Designing a three-helix binder against a thioredoxin-domain protein

The target is a thioredoxin domain-containing protein from Pseudomonadota, possibly a single domain of a longer chain. Proteins with this fold often carry a pair of redox-active cysteines.

Target sequence: MSQFDLHHRIAEDPAPTLVFFTSPACAACRHLKLVLREVQARHPDWRIYEIDAEQEGGLVREFEVFHLPALFLFSDGNYHRALDCEARVEAIERAIEEALQLPPEEAP

The site lies beside the first of the target's two nearby cysteines, C26, and runs across loops and short stretches of helix. Its center is greasy: V60, V65, F66 and L68, with H67 alongside. Around that lie charged residues, the acids E54 and E64 and the base R61, and some exposed backbone at A27, A53 and E54. A binder therefore has to cover a hydrophobic patch and also satisfy charge and polarity at its rim.

The binder is a 72-residue minibinder made of three helices. At the start, F39 on helix 2 lies over the greasy center, F16 and F19 on helix 1 cover F66, K15 on helix 1 pairs with E64, and E52 on helix 3 pairs with R61.

Starting design: NKKSSSKFIEKFLEKFERFLEKWEKDGFDFEQASDAWSFLSALYRNSESEEERRLYARFIRILLRFIARIFQ

A model of the two together, with the target as the first chain:
Amino acid sequence: MSQFDLHHRIAEDPAPTLVFFTSPACAACRHLKLVLREVQARHPDWRIYEIDAEQEGGLVREFEVFHLPALFLFSDGNYHRALDCEARVEAIERAIEEALQLPPEEAP
Amino acid sequence: NKKSSSKFIEKFLEKFERFLEKWEKDGFDFEQASDAWSFLSALYRNSESEEERRLYARFIRILLRFIARIFQ
Repeated sequence: MSQFDLHHRIAEDPAPTLVFFTSPACAACRHLKLVLREVQARHPDWRIYEIDAEQEGGLVREFEVFHLPALFLFSDGNYHRALDCEARVEAIERAIEEALQLPPEEAP
Repeated sequence: NKKSSSKFIEKFLEKFERFLEKWEKDGFDFEQASDAWSFLSALYRNSESEEERRLYARFIRILLRFIARIFQ
């Protein structure tokens, strides 16, 4: 998903949206992808977008990504927070729900 | 915009150093080090400007020194 497509899709949707940076060679990313499929199944109203960090250098620079996996939350079409949580369904759900109760942080 | 780029790079380097400190506390291992090296190398190869290339070269150097300290 390109930088233009990502921002366009996020701006159109008020739903909680998780942006997930990955790489083909990242073992932790492959595990988290499976976990996020379950999160999506439990929350059909959430959006989860996967960004290939090796292909999307513009987004990597924009979000200041220097390690993988990296997760960022958007709400109401706007940047909300970076997430730092364990790669477990319930940990991610809690991180999102708690972040939504906090004010948005400044986008990177 | 050279001034904005310089300020951005300085902040980015500071975030990277803080990340490494957290990694050391949380348990850093060789697989994580290999993944970090591979990712930074890809960013270096795909850089579109000399400024970005120098930035990622600095990140790689910092990472290698950190790894050498941890794994001896």

No laboratory measurements went into what follows: the structures and the binding effects alike are computational predictions. Each step is compared with the best design so far, called the parent.

Problem: Helix 1 carries K11 and F12 on neighboring turns of its binding side. What do K11→R and F12→L do together?
Solution: The modelled interface improves, and this version becomes the parent. K11 had no steady partner, whereas R11 forms a salt bridge with the target's E64. L12 still rests on E64 and F66, as the phenylalanine did. Elsewhere, E48 gains a salt bridge with R61, while L43 loses V60 and N46 loses its hydrogen bond to the backbone of E54. The new charge pair is a plausible reason for the gain, though the two mutations are not separated.

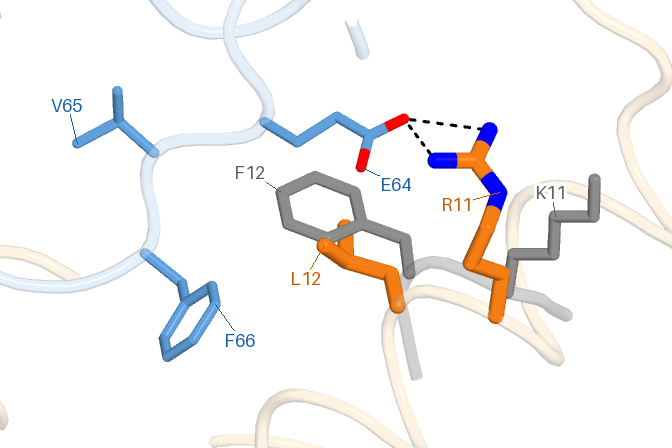
K11→R and F12→L near the target's E64, V65 and F66, with the old side chains in gray, the new ones in orange and the target's residues in blue. Dashes in these pictures mark polar contacts in a single prediction; the discussion ignores those that don't recur across predictions.

Problem: Two charged binder residues change at once, R11→L on helix 1 and E52→R on helix 3. Can the interface absorb both?
Solution: The pair is predicted to be strongly harmful, and the parent stays. In the parent, R11 pairs with E64 and E52 pairs with R61. The variant has no reliable modelled pose, so its new contacts cannot be read. A likely reason is charge: leucine cannot pair with E64, and an arginine at 52 would face R61 with like charge.

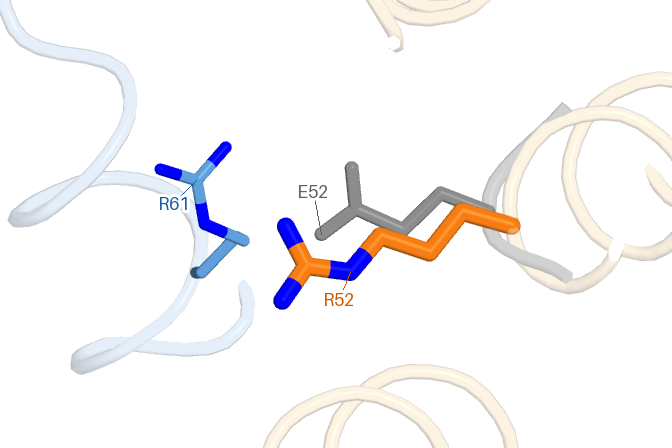
E52→R near the target's R61, with the variant laid onto the earlier design's pose.

Problem: F16 on helix 1 and F39 on helix 2 are both aromatic. What if they become branched aliphatics, F16→V and F39→I?
Solution: The calculation disfavors the change, so the parent is kept. F16 had covered F66, and F39 had spanned A53, V65, F66, H67 and L68. The variant's pose is too uncertain to show what replaces those contacts. Both new side chains are smaller and lack a ring, which probably leaves the greasy patch less well covered.

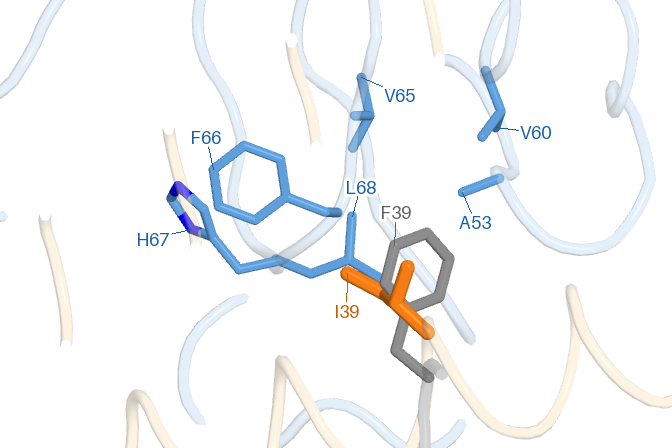
F39→I near A53, V60, V65, F66, H67 and L68 of the target, with the variant laid onto the earlier design's pose.

Problem: F19→S puts a small polar residue on helix 1, while F39→L keeps helix 2 greasy but removes a ring. How does that combination fare?
Solution: It is predicted to be harmless, coming out about level with the parent, which is retained. S19 loses F66 and H67. L39 gives up A53 but reaches V60 and keeps the rest of its patch. The binder also shifts: S38 gains a hydrogen bond to E54 and L43 regains V60, while F16 loses F66 and K22 loses its salt bridge with D84. These gains and losses may roughly cancel.

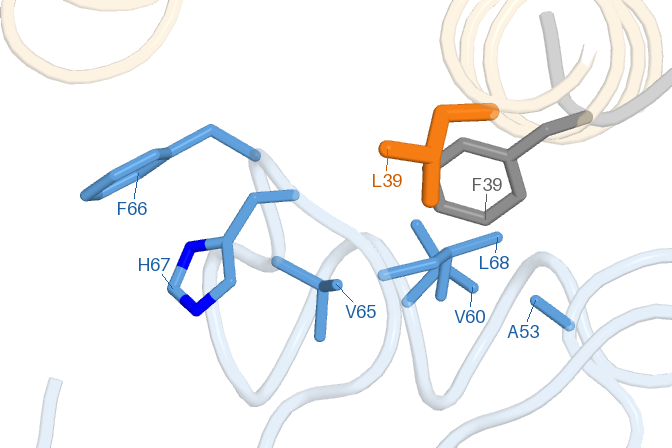
F39→L near A53, V60, V65, F66, H67 and L68, with the old binder laid onto the new pose.

Problem: L13 on helix 1 has no steady contact with the target. Does L13→T matter?
Solution: It is predicted to be very helpful, and the threonine version becomes the parent. Residue 13 touches nothing on the target before or after. The only changes are small ones elsewhere: K22 now rests against D84, and L43 against F66. Those contacts hardly account for so large an effect, and the cause remains open.

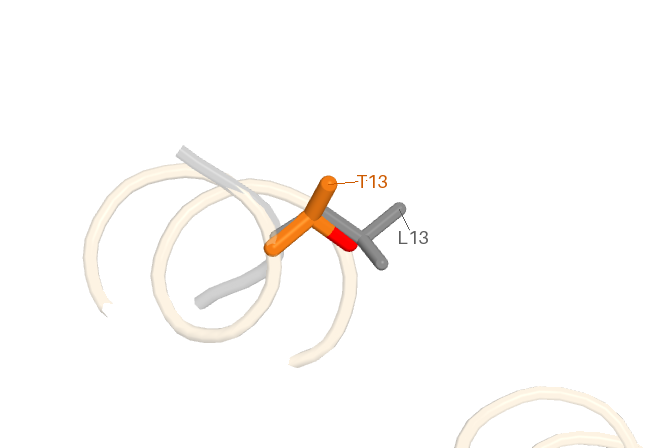
L13→T on helix 1, where no target residue is close enough to be drawn.

Problem: Three mutations arrive together: F8→N and K15→Y on helix 1, and E31→L at helix 2. What happens to the rim of the site?
Solution: The modelled interface deteriorates badly, and the parent stands. There, F8 lies on E64, K15 forms a salt bridge with E64 while covering F66, and E31 sits against A27. No trustworthy pose emerges for the variant. Losing lysine's positive charge opposite E64 is one likely cost, but the three changes cannot be told apart.

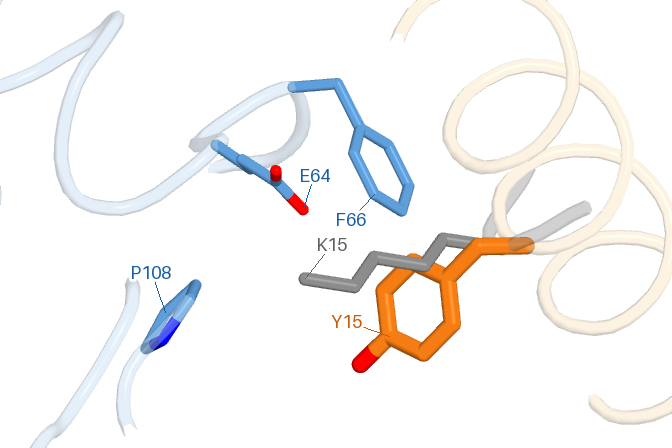
K15→Y near E64, F66 and P108 of the target.

Problem: Helix 2 takes A36→I and L40→H, and helix 3 takes R54→E. Is a bulkier, partly more polar helix 2 useful?
Solution: This set is favored by the calculation and becomes the parent. I36 now reaches H67, which the alanine did not. H40 settles on F66, where L40 had made only marginal contact. The binder's residue 54 meets nothing on the target in either form. As the pose shifts, L12 gains R61 and F39 gains V60, while K3 loses hydrogen bonds to the backbone of E62 and P108. The extra coverage from helix 2 may be what helps.

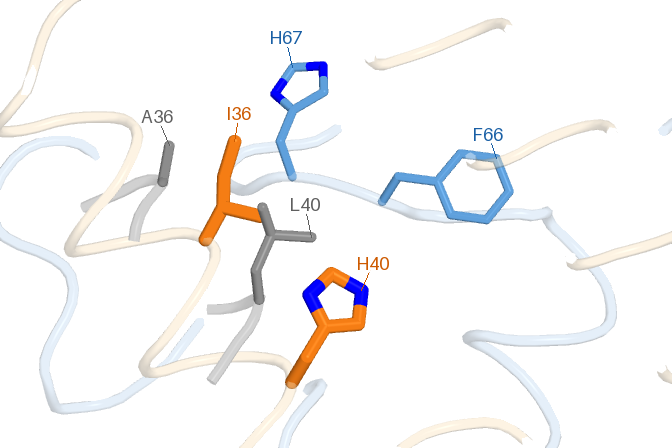
A36→I and L40→H near the target's F66 and H67.

Problem: E17 on helix 1 is away from the target. What does reversing its charge, E17→R, do?
Solution: The mutation is predicted to be harmful, so the parent remains. Neither side chain touches the target, yet the pose moves. F8 and R11 come to rest on E64, L12 loses R61, and K15 exchanges its salt bridge with E64 for a hydrogen bond to that residue's backbone. The weakened charge pairing at K15 could be part of the cost.

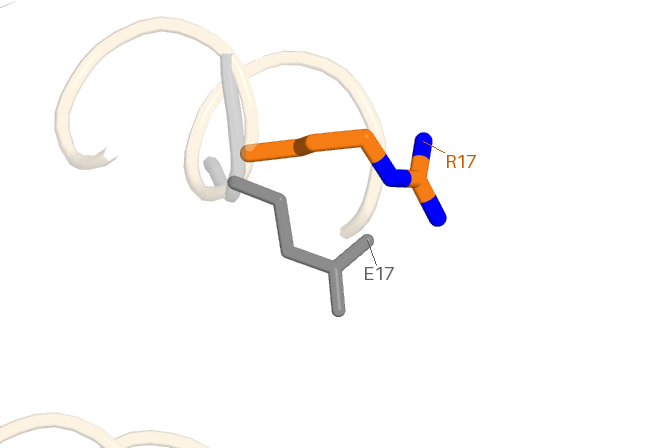
E17→R, with the old binder laid onto the new pose and no target residue close enough to be drawn.

Problem: R11→K keeps a positive charge on helix 1, while F39→L and H40→Y reshape helix 2. Does the trio suit the patch?
Solution: It does not, according to the calculation, and the parent is unchanged. K11 keeps the salt bridge with E64 and also covers F66. L39 gains H67 but loses A53 and V60, and Y40 loses the F66 contact that H40 had. The pose shifts too, bringing F8 onto V60 and F66. The weaker spots are on helix 2, where a leucine may fill less of the patch than the phenylalanine.

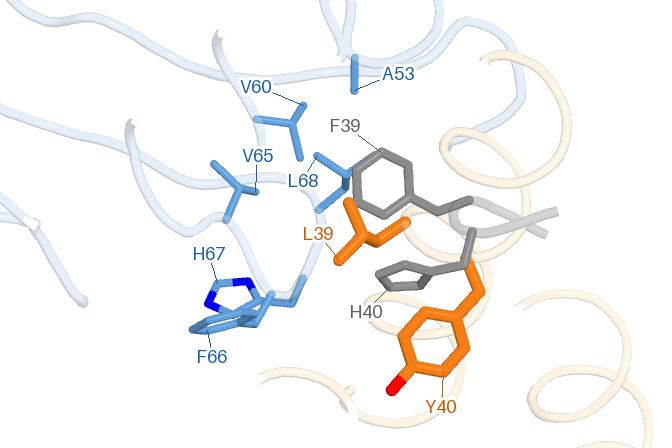
F39→L and H40→Y near A53, V60, V65, F66, H67 and L68.

Problem: F8→A trims the start of helix 1, and N46→L replaces a polar residue on helix 2 with a greasy one. Can both be spared?
Solution: The modelled interface becomes far worse, leaving the parent in place. F8 had rested on R61, and N46 had made a hydrogen bond to the backbone of E54. The variant's pose is not dependable. A leucine side chain cannot make that hydrogen bond, which may explain some of the loss, though the alanine could contribute as well.

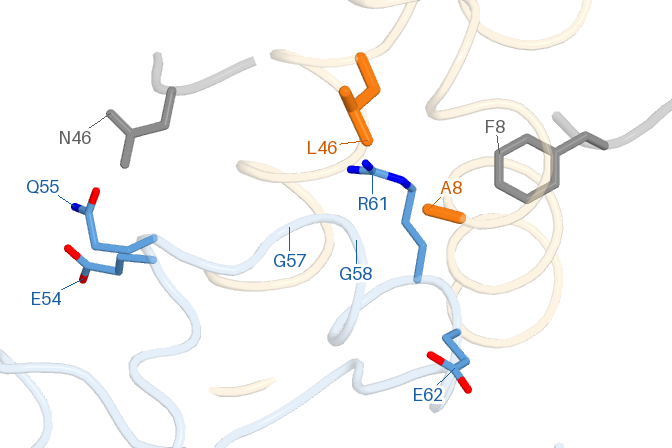
N46→L and F8→A near E54, Q55, G57, G58, R61 and E62, with the variant laid onto the earlier design's pose.

Problem: F8→E places an acid on helix 1, and F39→W enlarges the aromatic residue on helix 2. What does the exchange bring?
Solution: The modelled interface improves, making this the parent. E8 loses the contact with R61 and finds no steady partner. W39 keeps everything F39 touched, adds E54 and H67, and makes a hydrogen bond to the backbone of A53. I36, H40 and Y56 each lose a contact. Tryptophan is larger and can also hydrogen-bond, so it is the likelier source of the gain, although the two were tested together.

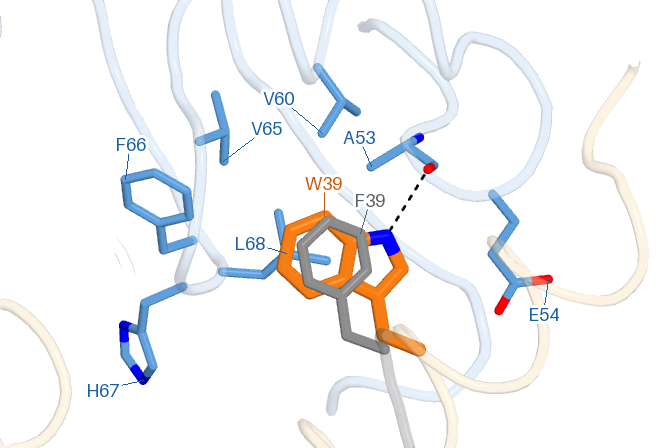
F39→W near A53, E54, V60, V65, F66, H67 and L68 of the target.

Problem: R69 on helix 3 is remote from the target. Is R69→K, which conserves the charge, neutral?
Solution: No, it is predicted to be harmful, and the parent holds. Residue 69 has no target contact in either form. I36 regains H67 and L43 gains E54, so the contacts if anything point the other way. They do not explain the result.

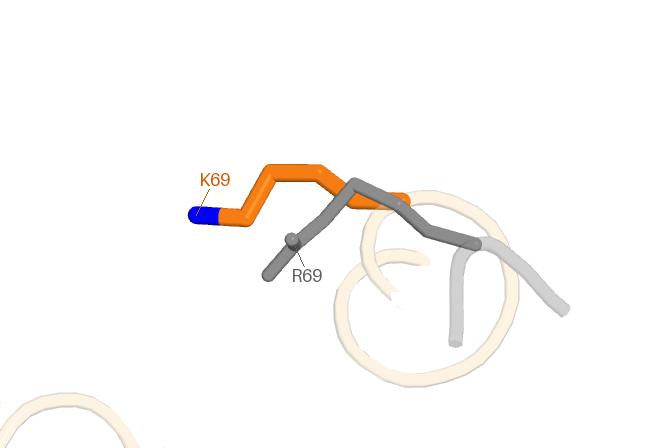
R69→K on helix 3, where no target residue is close enough to be drawn.

Problem: On helix 1, F16→W makes one aromatic larger while F19→I removes another. Does the greasy patch accept the trade?
Solution: The calculation strongly disfavors it, and the parent stays. F16 covers F66, and F19 covers F66 and H67. No confident arrangement is found for the variant. A larger ring at 16 may not fit, and isoleucine at 19 lacks a ring altogether; which matters more is unknown.

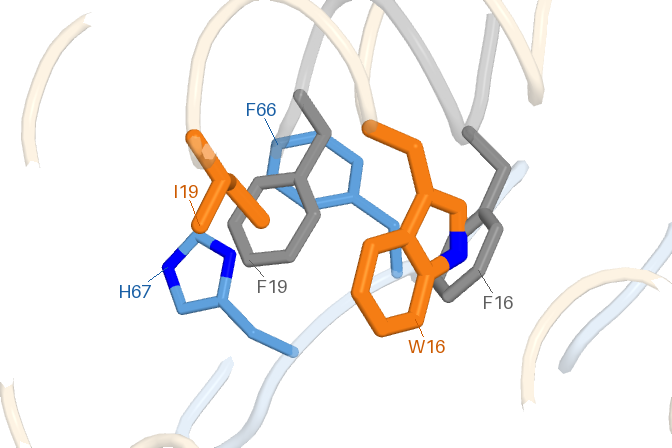
F19→I and F16→W near F66 and H67 of the target.

Problem: D35→E lengthens an acid on helix 2 by one carbon, and I67→V shortens a greasy residue on helix 3. Are these conservative changes harmless?
Solution: They are predicted to be harmful, so the parent is kept. E35 still touches C26 and hydrogen-bonds to the backbone of A27, and it adds A25. Residue 67 meets nothing on the target either way, and L43 gains E54. Nothing in these contacts accounts for the decline.

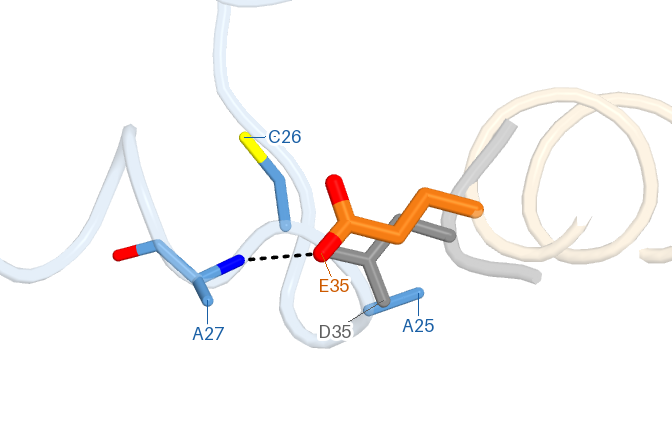
D35→E near A25, C26 and A27 of the target.

Problem: D35→E is now paired with W39→F, also on helix 2. What does the interface keep?
Solution: It deteriorates in the model, and the parent is retained. E35 has no steady contact here, losing both C26 and the hydrogen bond to the backbone of A27. F39 keeps the core of the patch but loses E54, H67 and the hydrogen bond to the backbone of A53. I36 and H40 regain their contacts with H67 and F66. The lost hydrogen bonds are a reasonable explanation, shared between the two mutations.

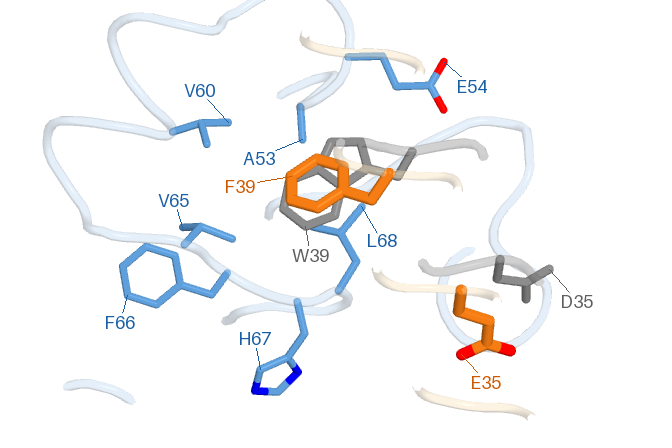
W39→F and D35→E near A53, E54, V60, V65, F66, H67 and L68.

Problem: E10→A, R69→K and Q72→N all fall outside the interface. Do they alter it together?
Solution: The trio is disfavored by the calculation, and the parent remains. None of the three positions touches the target before or after, and the one contact change is L43 gaining E54. The interface offers no reason for the result, though R69→K also fared worse when made alone.

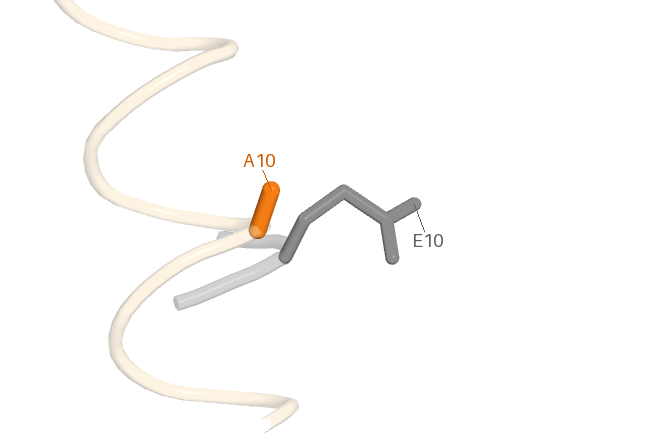
E10→A on helix 1, where no target residue is close enough to be drawn.

Problem: K15→M swaps a charged residue for a greasy one of similar length, and L43→I changes the branching on helix 2. Does shape alone suffice?
Solution: The pair is predicted to be severely harmful, so the parent is unchanged. M15 still covers E64 and F66 but has no salt bridge. I43 moves from V60 to E54, and W39 loses its hydrogen bond to the backbone of A53. The missing charge opposite E64 is a likely contributor, with L43→I not excluded.

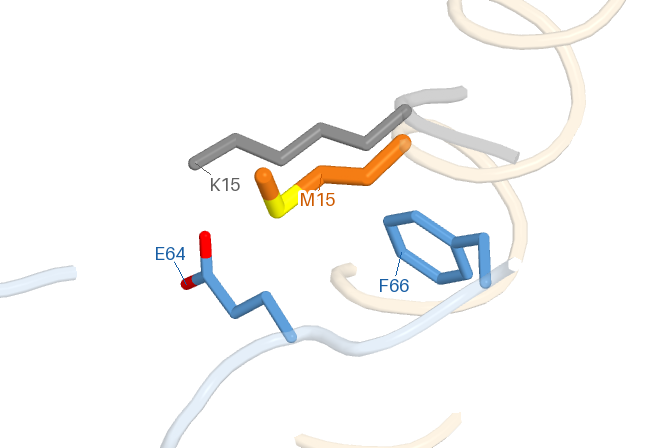
K15→M near E64 and F66 of the target.

The overall best is therefore the design that brought in E8 and W39. It also carries R11, L12, T13, I36, H40 and E54, and is predicted to be far better than the start.

Final design: NKKSSSKEIERLTEKFERFLEKWEKDGFDFEQASDIWSWHSALYRNSESEEERELYARFIRILLRFIARIFQ

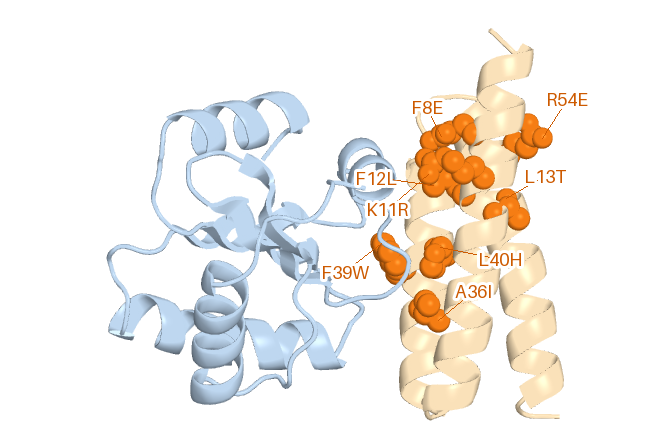
The whole final complex, with the target in pale blue, the binder in pale orange and the side chains that differ from the start as orange spheres.

What does this target want from a binder? The predictions favor a large aromatic at position 39, over the patch from A53 to L68. Tryptophan does best there; phenylalanine also serves, and the smaller isoleucine and leucine never gained. Phenylalanine is the safest choice at 16, since valine and tryptophan both came in losing pairs. At 19 the case is weaker, because serine appeared in a pair that broke even.

Near E64, the predictions favor positive charge at 11 and 15. Near R61, they favor an acid at 52. N46 and D35 are best kept for their hydrogen bonds to the target's backbone, and L43 for its greasy contact with V60. Most of these lessons come from mutations made together, so they are leanings rather than proofs.

The things to avoid are uncharged residues facing E64, a positive charge facing R61, and small side chains over the central patch. Positions outside the interface also deserve care: L13→T helped greatly, while E17→R and R69→K hurt, and the contacts do not fully explain any of them.